A walk through nanobody variants against an ABM domain-containing protein

The surface that this nanobody covered on its target, an ABM domain-containing protein, ran from a helical stretch through a loop and into a strand. It offered hydrophobic side chains, several charged ones, and backbone groups available for hydrogen bonding.

Target sequence: MSHSSLAILALIEAKPEKAAAVANLLTNALALANEEEQTLTWYGVQISATSFAIFDTFANEAGRQAHLNGKIAEALLSQADELLIKGPDIMMANILGAKVSSK

Starting nanobody: QVQLVESGGGMVQPGGSLRLSCAASGFTFSDHNMSWVRRAPGKGPEWVSYINRKEDLMIYADSVKGRFTISRDNAKNTLYLQMNSLKPEDTALYYCARWSSSGYGGLDYWGQGTQVTVSS

Backbone model:
Amino acid sequence: MSHSSLAILALIEAKPEKAAAVANLLTNALALANEEEQTLTWYGVQISATSFAIFDTFANEAGRQAHLNGKIAEALLSQADELLIKGPDIMMANILGAKVSSK
Amino acid sequence: QVQLVESGGGMVQPGGSLRLSCAASGFTFSDHNMSWVRRAPGKGPEWVSYINRKEDLMIYADSVKGRFTISRDNAKNTLYLQMNSLKPEDTALYYCARWSSSGYGGLDYWGQGTQVTVSS
């Protein structure tokens, strides 16, 4: 039995004058992530005033592809030229270890 | 200097296909994520598709999913867009655009565009 899980890590660097808009984009994206049945976990995070990330996990490639075909990726990329200082860095990843508390 | 030159546009009937190419020069093509962007008559730019530098991630606008395929050949410094099942609403000027890896601005260099016209 495979224990491997798949992930995407996206690094997002906002233009200084657009940092609030990027924060709002990620905040509003939670509702979209909740609609994605095959996205197992989803985190939108702010690292600094202008640096953000999205980390999400999937059981298999079908789920990861469904997310990439979903509304969050479209929302990010369609607005990225206006909002970001550089292209988002979107990385396909394998999870080497994970802990999820059940409390 | 950075150059992006699109080709492959033309006139086609609804349901037809076209393959766009974009020749890149003046930079290390394999270091850059790339996109296709289109501009329909009387409208602003619309992002169409994205491919990362590693060629393992391709993302599409909802309006083109299942019909368009983005690809790249890093050895030939070329970006491609295969467009199938074309519709009149796909009529636009199609631009090859480079994502910045540093500096200011998301898409920092654009080609001159290649016209795609879908009409019966």

All structures and binding changes here were computed, and none was measured. Residues are numbered sequentially along each chain, without an antibody numbering scheme. Each mutation was made in the best binder so far, called the parent.

The first design carried Y104G in CDR3, where the binder's tyrosine had rested against the target's Lys15 and Ile85 and hydrogen-bonded to its Glu17. The prediction came out better than for the starting nanobody. Gly104 made a backbone hydrogen bond with target Ile85, and the binder's Asn33 gained a bond to the backbone of target Pro88. Glycine's flexibility may have let the two main chains fit more closely. This design became the parent.

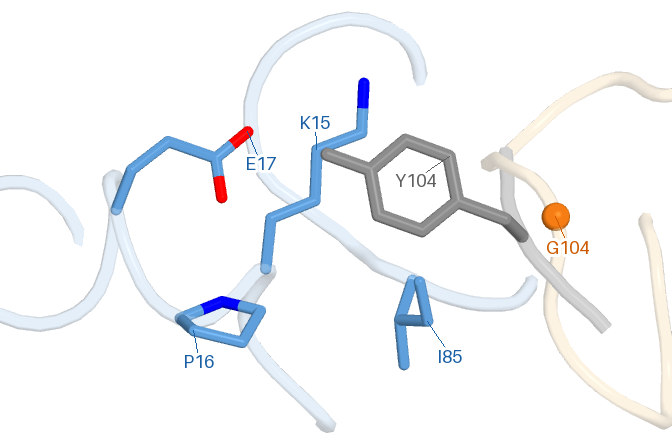
Y104G is shown with the old side chain in gray, the new residue in orange, and target Lys15, Pro16, Glu17 and Ile85 in blue. Each close-up shows one of several predicted models, with close polar atoms joined by dashes; a bond that most other predictions lack is treated as absent in the text.

S100T changed a CDR3 serine that lay against target Lys86 and shared a backbone hydrogen bond with target Gly87. The binder was predicted to grip far more loosely than the parent. It could not be placed reliably on the target. Threonine keeps the hydroxyl but adds a methyl branch, so serine's exact shape may have mattered.

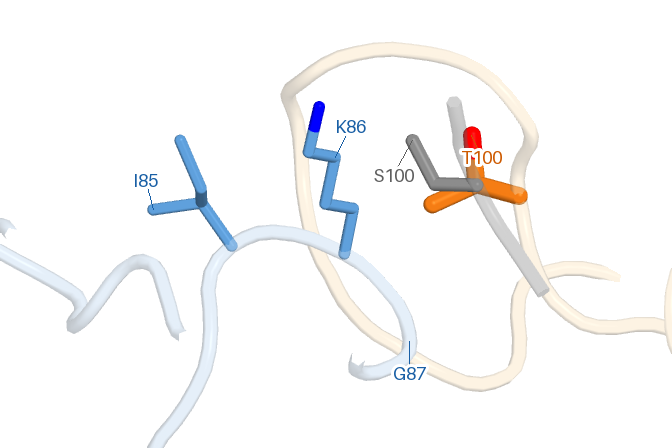
S100T is shown with target Ile85, Lys86 and Gly87.

G106N gave a side chain to a CDR3 glycine whose backbone bonded to that of target Leu84. The computed outcome was a large loss against the parent. No trustworthy pose emerged, perhaps because pairing the backbones required a closeness or a bend that suited glycine.

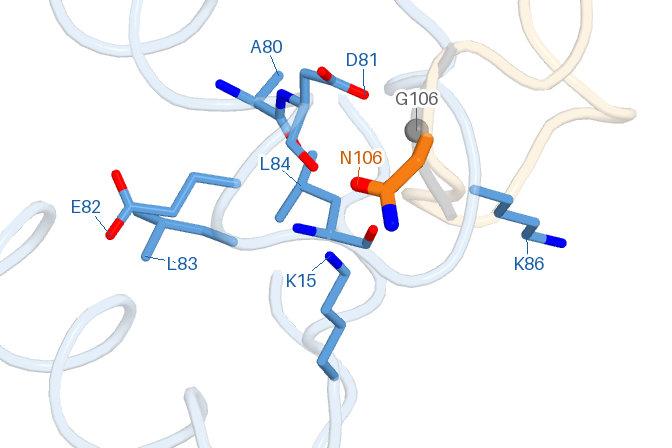
G106N is laid onto the parent's pose near target Asp81, Leu84 and Lys86.

S100A removed the hydroxyl from the binder's serine beside target Lys86 and Gly87. Modelling placed it far below the parent. Alanine kept both contacts, although the binder's Asn33 lost its bond to target Pro88. So small a change in contacts hardly explains the drop, and the hydroxyl may have helped hold CDR3 in shape.

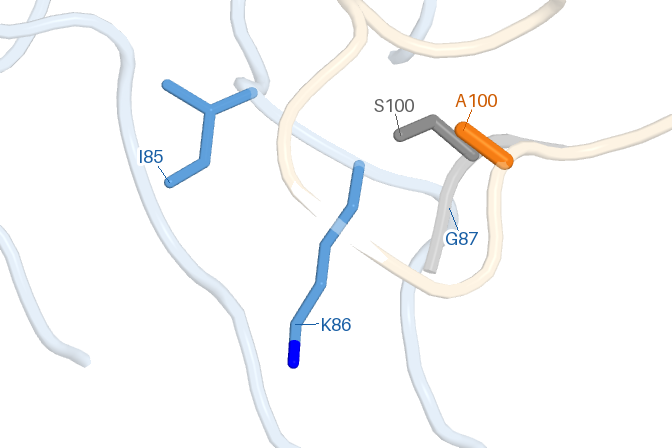
S100A is shown beside target Ile85, Lys86 and Gly87.

S100Q put a longer polar side chain on the same residue, next to target Lys86 and Gly87. Its prediction was far worse than the parent's. The binding arrangement was uncertain, but polarity alone seemed unable to stand in for serine.

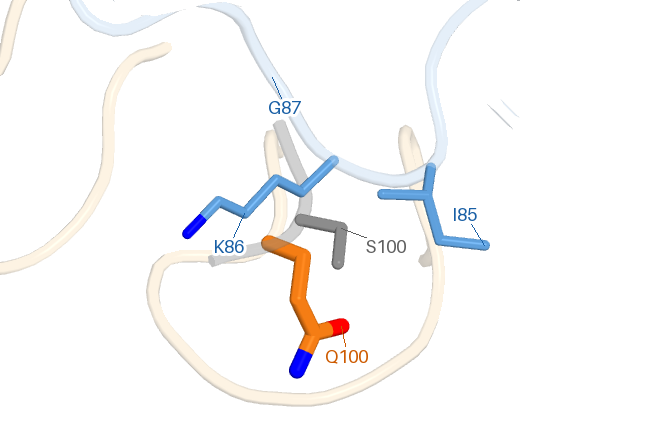
S100Q is laid onto the parent's pose with target Ile85, Lys86 and Gly87.

L57F enlarged a CDR2 leucine that touched the target's hydrophobic patch of Leu68, Ile90 and Met92. The expected grip was much weaker than the parent's. There was no dependable pose to inspect. Phenylalanine is also hydrophobic, but its rigid ring may have been too bulky here.

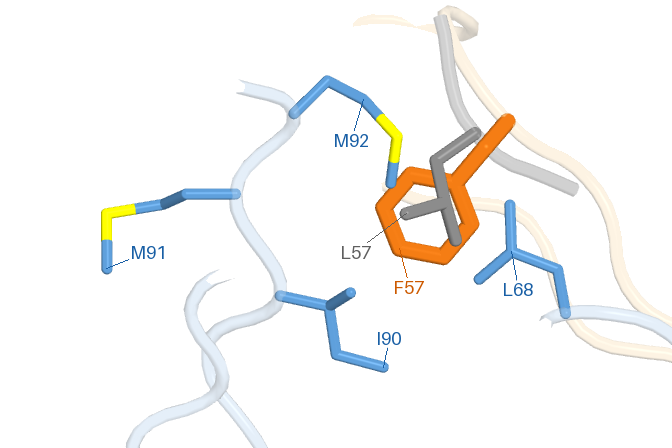
L57F is shown with target Leu68, Ile90, Met91 and Met92.

D56N neutralized a CDR2 aspartate that only grazed target Met92. Relative to the parent, this was a large predicted loss. The binder adopted a different pose, with Asn56 touching and hydrogen-bonding to target Asp81. That bond belonged to another arrangement, so it cannot be read as an addition to the parent's interface. The aspartate's slight contact does not explain the result.

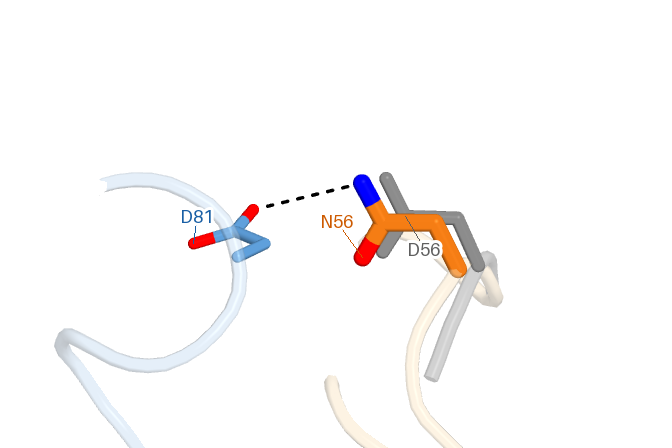
D56N is shown near target Asp81, with the parent laid onto the new pose.

L107G stripped the side chain from a CDR3 leucine that leaned on target Asp81 and bonded to it through the binder's backbone. The calculation ranked it far beneath the parent. It yielded no reliable placement, suggesting that leucine's side chain had helped position that backbone.

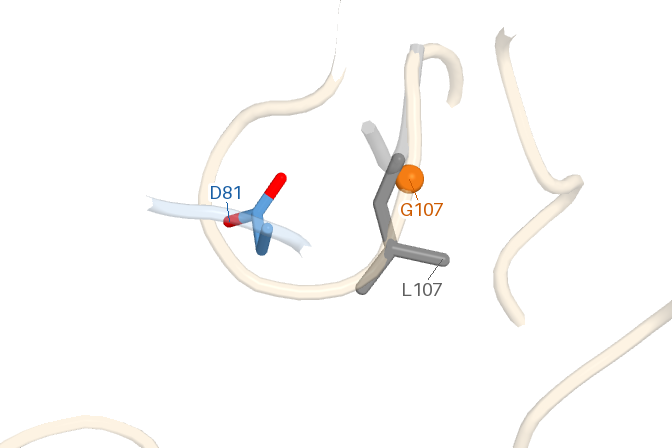
L107G is laid onto the parent's pose beside target Asp81.

G103A added a methyl group to a CDR3 glycine that lightly brushed target Ile85 and Lys86. It was predicted to do far worse than the parent. Ala103 settled against Ile85, but the binder's Ser100 lost contact with target Lys86 and its Asn33 lost the bond to target Pro88. The methyl probably gained a local contact by disturbing the wider fit.

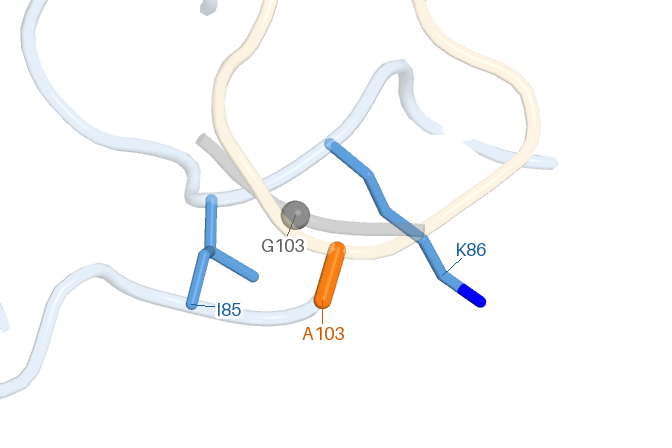
G103A is shown with target Ile85 and Lys86.

G105A made the same substitution at the CDR3 glycine paired with the backbone of target Ile85. The modelled hold was far looser than the parent's. The pose was left unresolved, and even a methyl may have obstructed the approach of the main chains.

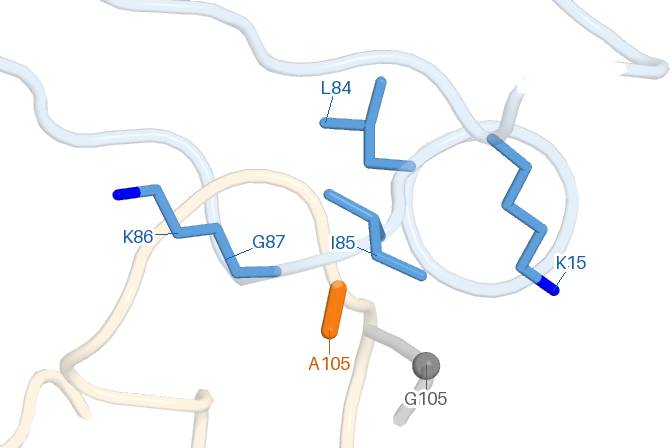
G105A is laid onto the parent's pose near target Leu84, Ile85, Lys86 and Gly87.

L107I swapped the binder's leucine on target Asp81 for its isomer. The computed result was a heavy loss relative to the parent. No convincing complex was obtained. Isoleucine branches closer to the backbone, and together with L107G this suggested a need for leucine's particular shape.

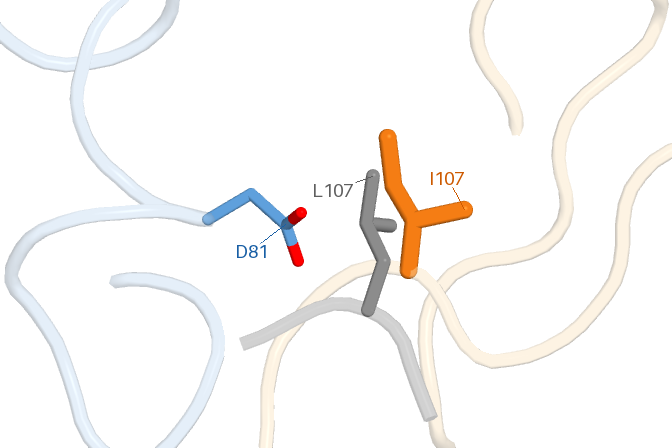
L107I is shown beside target Asp81.

R53K altered the CDR2 arginine that formed a salt bridge with target Asp89. The prediction put it far below the parent. Its placement was doubtful. Lysine retains the positive charge, so arginine's reach and its flat, hydrogen-bonding guanidinium group may have been what counted.

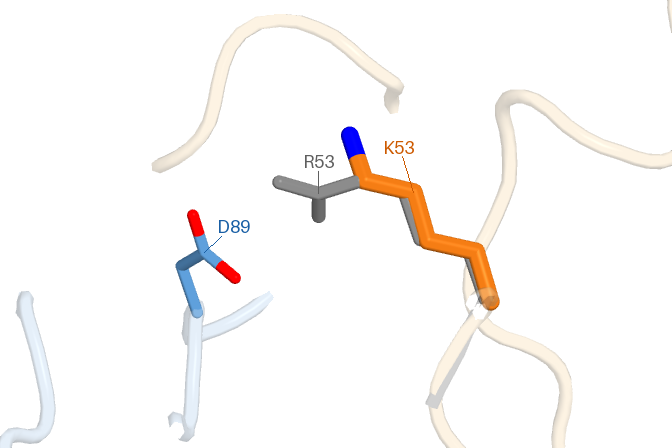
R53K is laid onto the parent's pose next to target Asp89.

N33Y replaced the CDR1 asparagine that bonded to the backbone of target Pro88. It was modelled as worse than the parent. Tyr33 instead touched and hydrogen-bonded to target Asp89, while the binder's Tyr50 gained contact with Pro88 and its Trp99 lost it. The new contacts apparently did not make up for an amide bonded to the target's backbone.

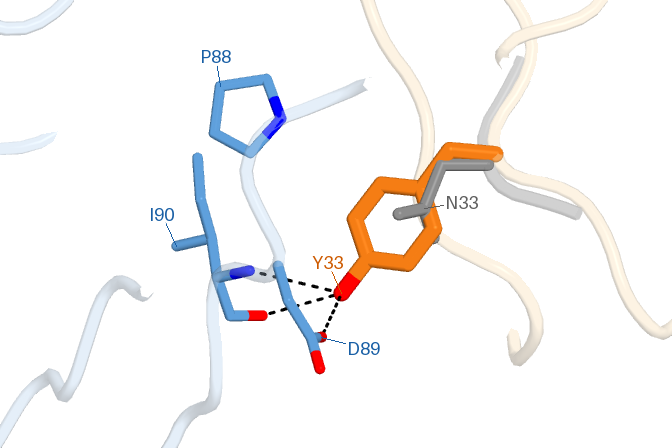
N33Y is shown with target Pro88, Asp89 and Ile90.

S100H introduced a ring at the binder's serine against target Lys86 and Gly87. This design was expected to hold much less tightly than the parent. It gave no credible pose. With threonine, alanine and glutamine also disfavored, the position seemed to need both small size and a hydroxyl.

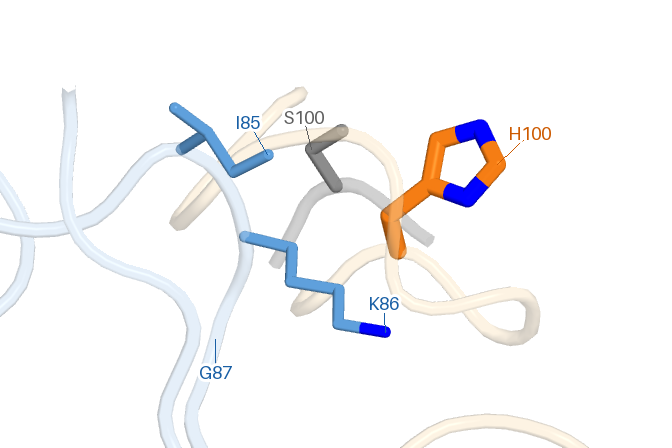
S100H is shown near target Ile85, Lys86 and Gly87.

I59R changed a CDR2 isoleucine nestled against the target's helical residues Leu68, Ala73 and Leu77. The predicted effect was a large loss compared with the parent. New contacts could not be assigned with confidence, but a long, charged side chain probably suited this nonpolar surface poorly.

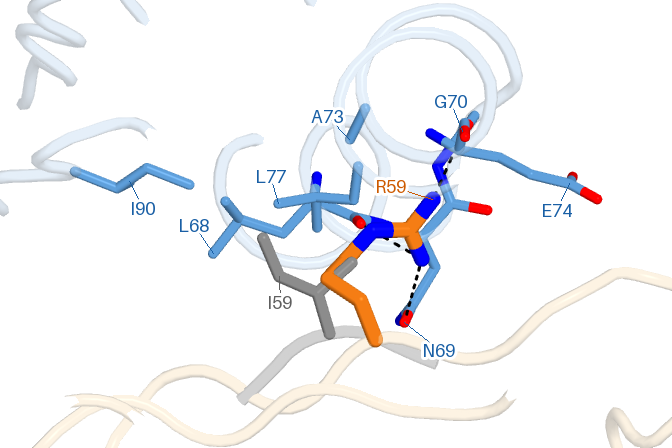
I59R is shown with target residues including Leu68, Ala73, Glu74 and Leu77.

N33Q lengthened by one methylene the binder's amide side chain that bonded to the backbone of target Pro88. Modelling placed it far above the parent. Gln33 bonded to the same residue's backbone, so the contacts alone do not explain the gain. The extra reach may have improved the bond's geometry without tyrosine's bulk. Y104G/N33Q became the parent.

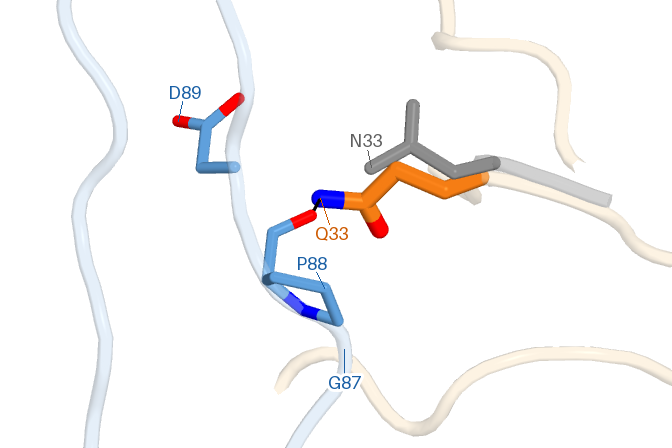
N33Q is shown with target Gly87, Pro88 and Asp89.

L57A shortened the binder's leucine on target Leu68, Ile90 and Met92. The prediction was better than the parent's. Ala57 still touched Leu68 and Met92 but no longer Ile90. Elsewhere, the binder's Gln33 gained contact with target Gly87, and its Gly106 gained a backbone bond with target Ile85. A smaller residue may have let the whole binder settle, which would also fit the phenylalanine result. Y104G/N33Q/L57A became the parent.

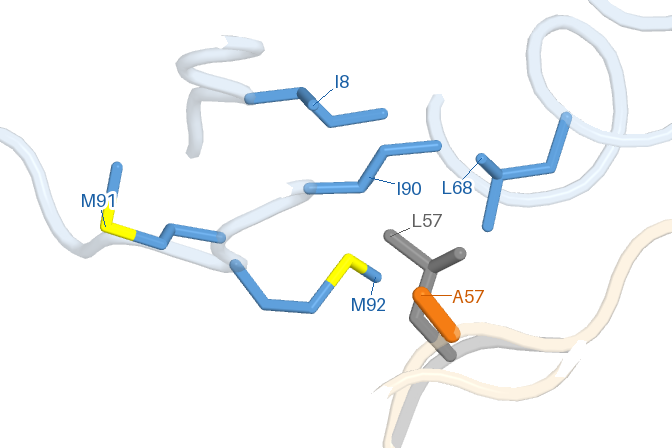
L57A is shown with target Ile8, Leu68, Ile90, Met91 and Met92.

A57R replaced that alanine, which touched target Leu68 and Met92, with arginine. The binder was predicted to grip far more weakly than the parent. It had no well-defined pose, and both bulk and charge were plausible liabilities against this hydrophobic patch.

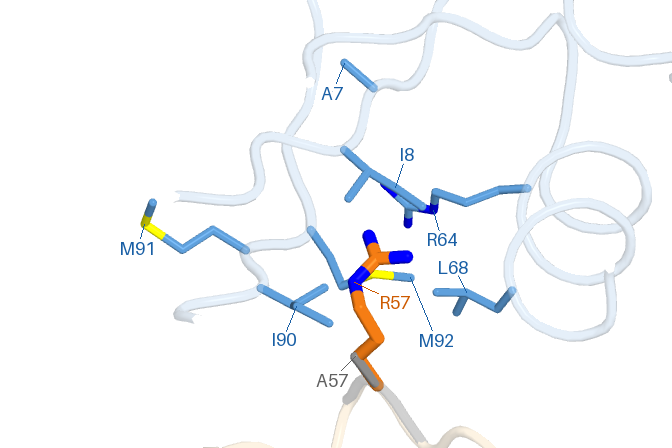
A57R is laid onto the parent's pose near target Arg64, Leu68, Ile90 and Met92.

The best design overall was Y104G/N33Q/L57A. It was predicted to bind far better than the starting nanobody, and its interface was modelled with confidence.

Final sequence: QVQLVESGGGMVQPGGSLRLSCAASGFTFSDHQMSWVRRAPGKGPEWVSYINRKEDAMIYADSVKGRFTISRDNAKNTLYLQMNSLKPEDTALYYCARWSSSGGGGLDYWGQGTQVTVSS

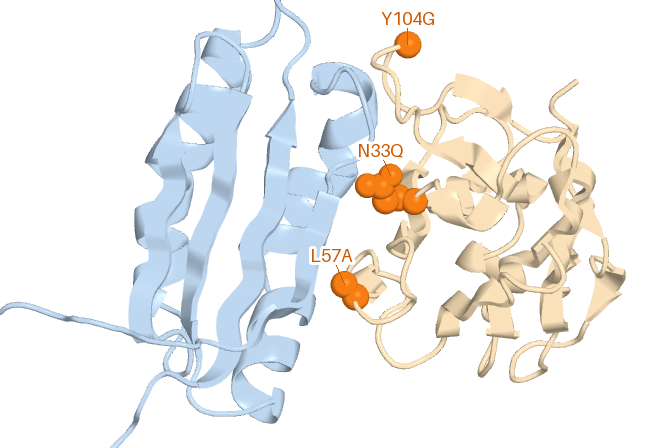
The final complex is shown with the target in pale blue, the binder in pale orange, and the Y104G/N33Q/L57A changes as orange spheres.

The predictions favor a binder that hydrogen-bonds to the target's backbone from Leu84 to Pro88. On the binder, that means serine at 100, glycines from 103 to 106 and glutamine at 33. They also favor Leu107 against target Asp81, Arg53 paired with target Asp89, hydrophobic Ile59 on the helical surface, and a small alanine at 57 beside target Leu68 and Met92. The binder's Trp47, Tyr50 and Trp99 supplied aromatic packing, although they were never varied.

The predictions argue against adding side chains to the CDR3 glycines, putting bulky groups at 33 or 57, placing arginine on the hydrophobic patch, or exchanging the binder's Asp56 for asparagine. Even conservative swaps at binder positions 53, 100 and 107 were strongly disfavored, so side-chain shape appears to matter here as much as chemical class.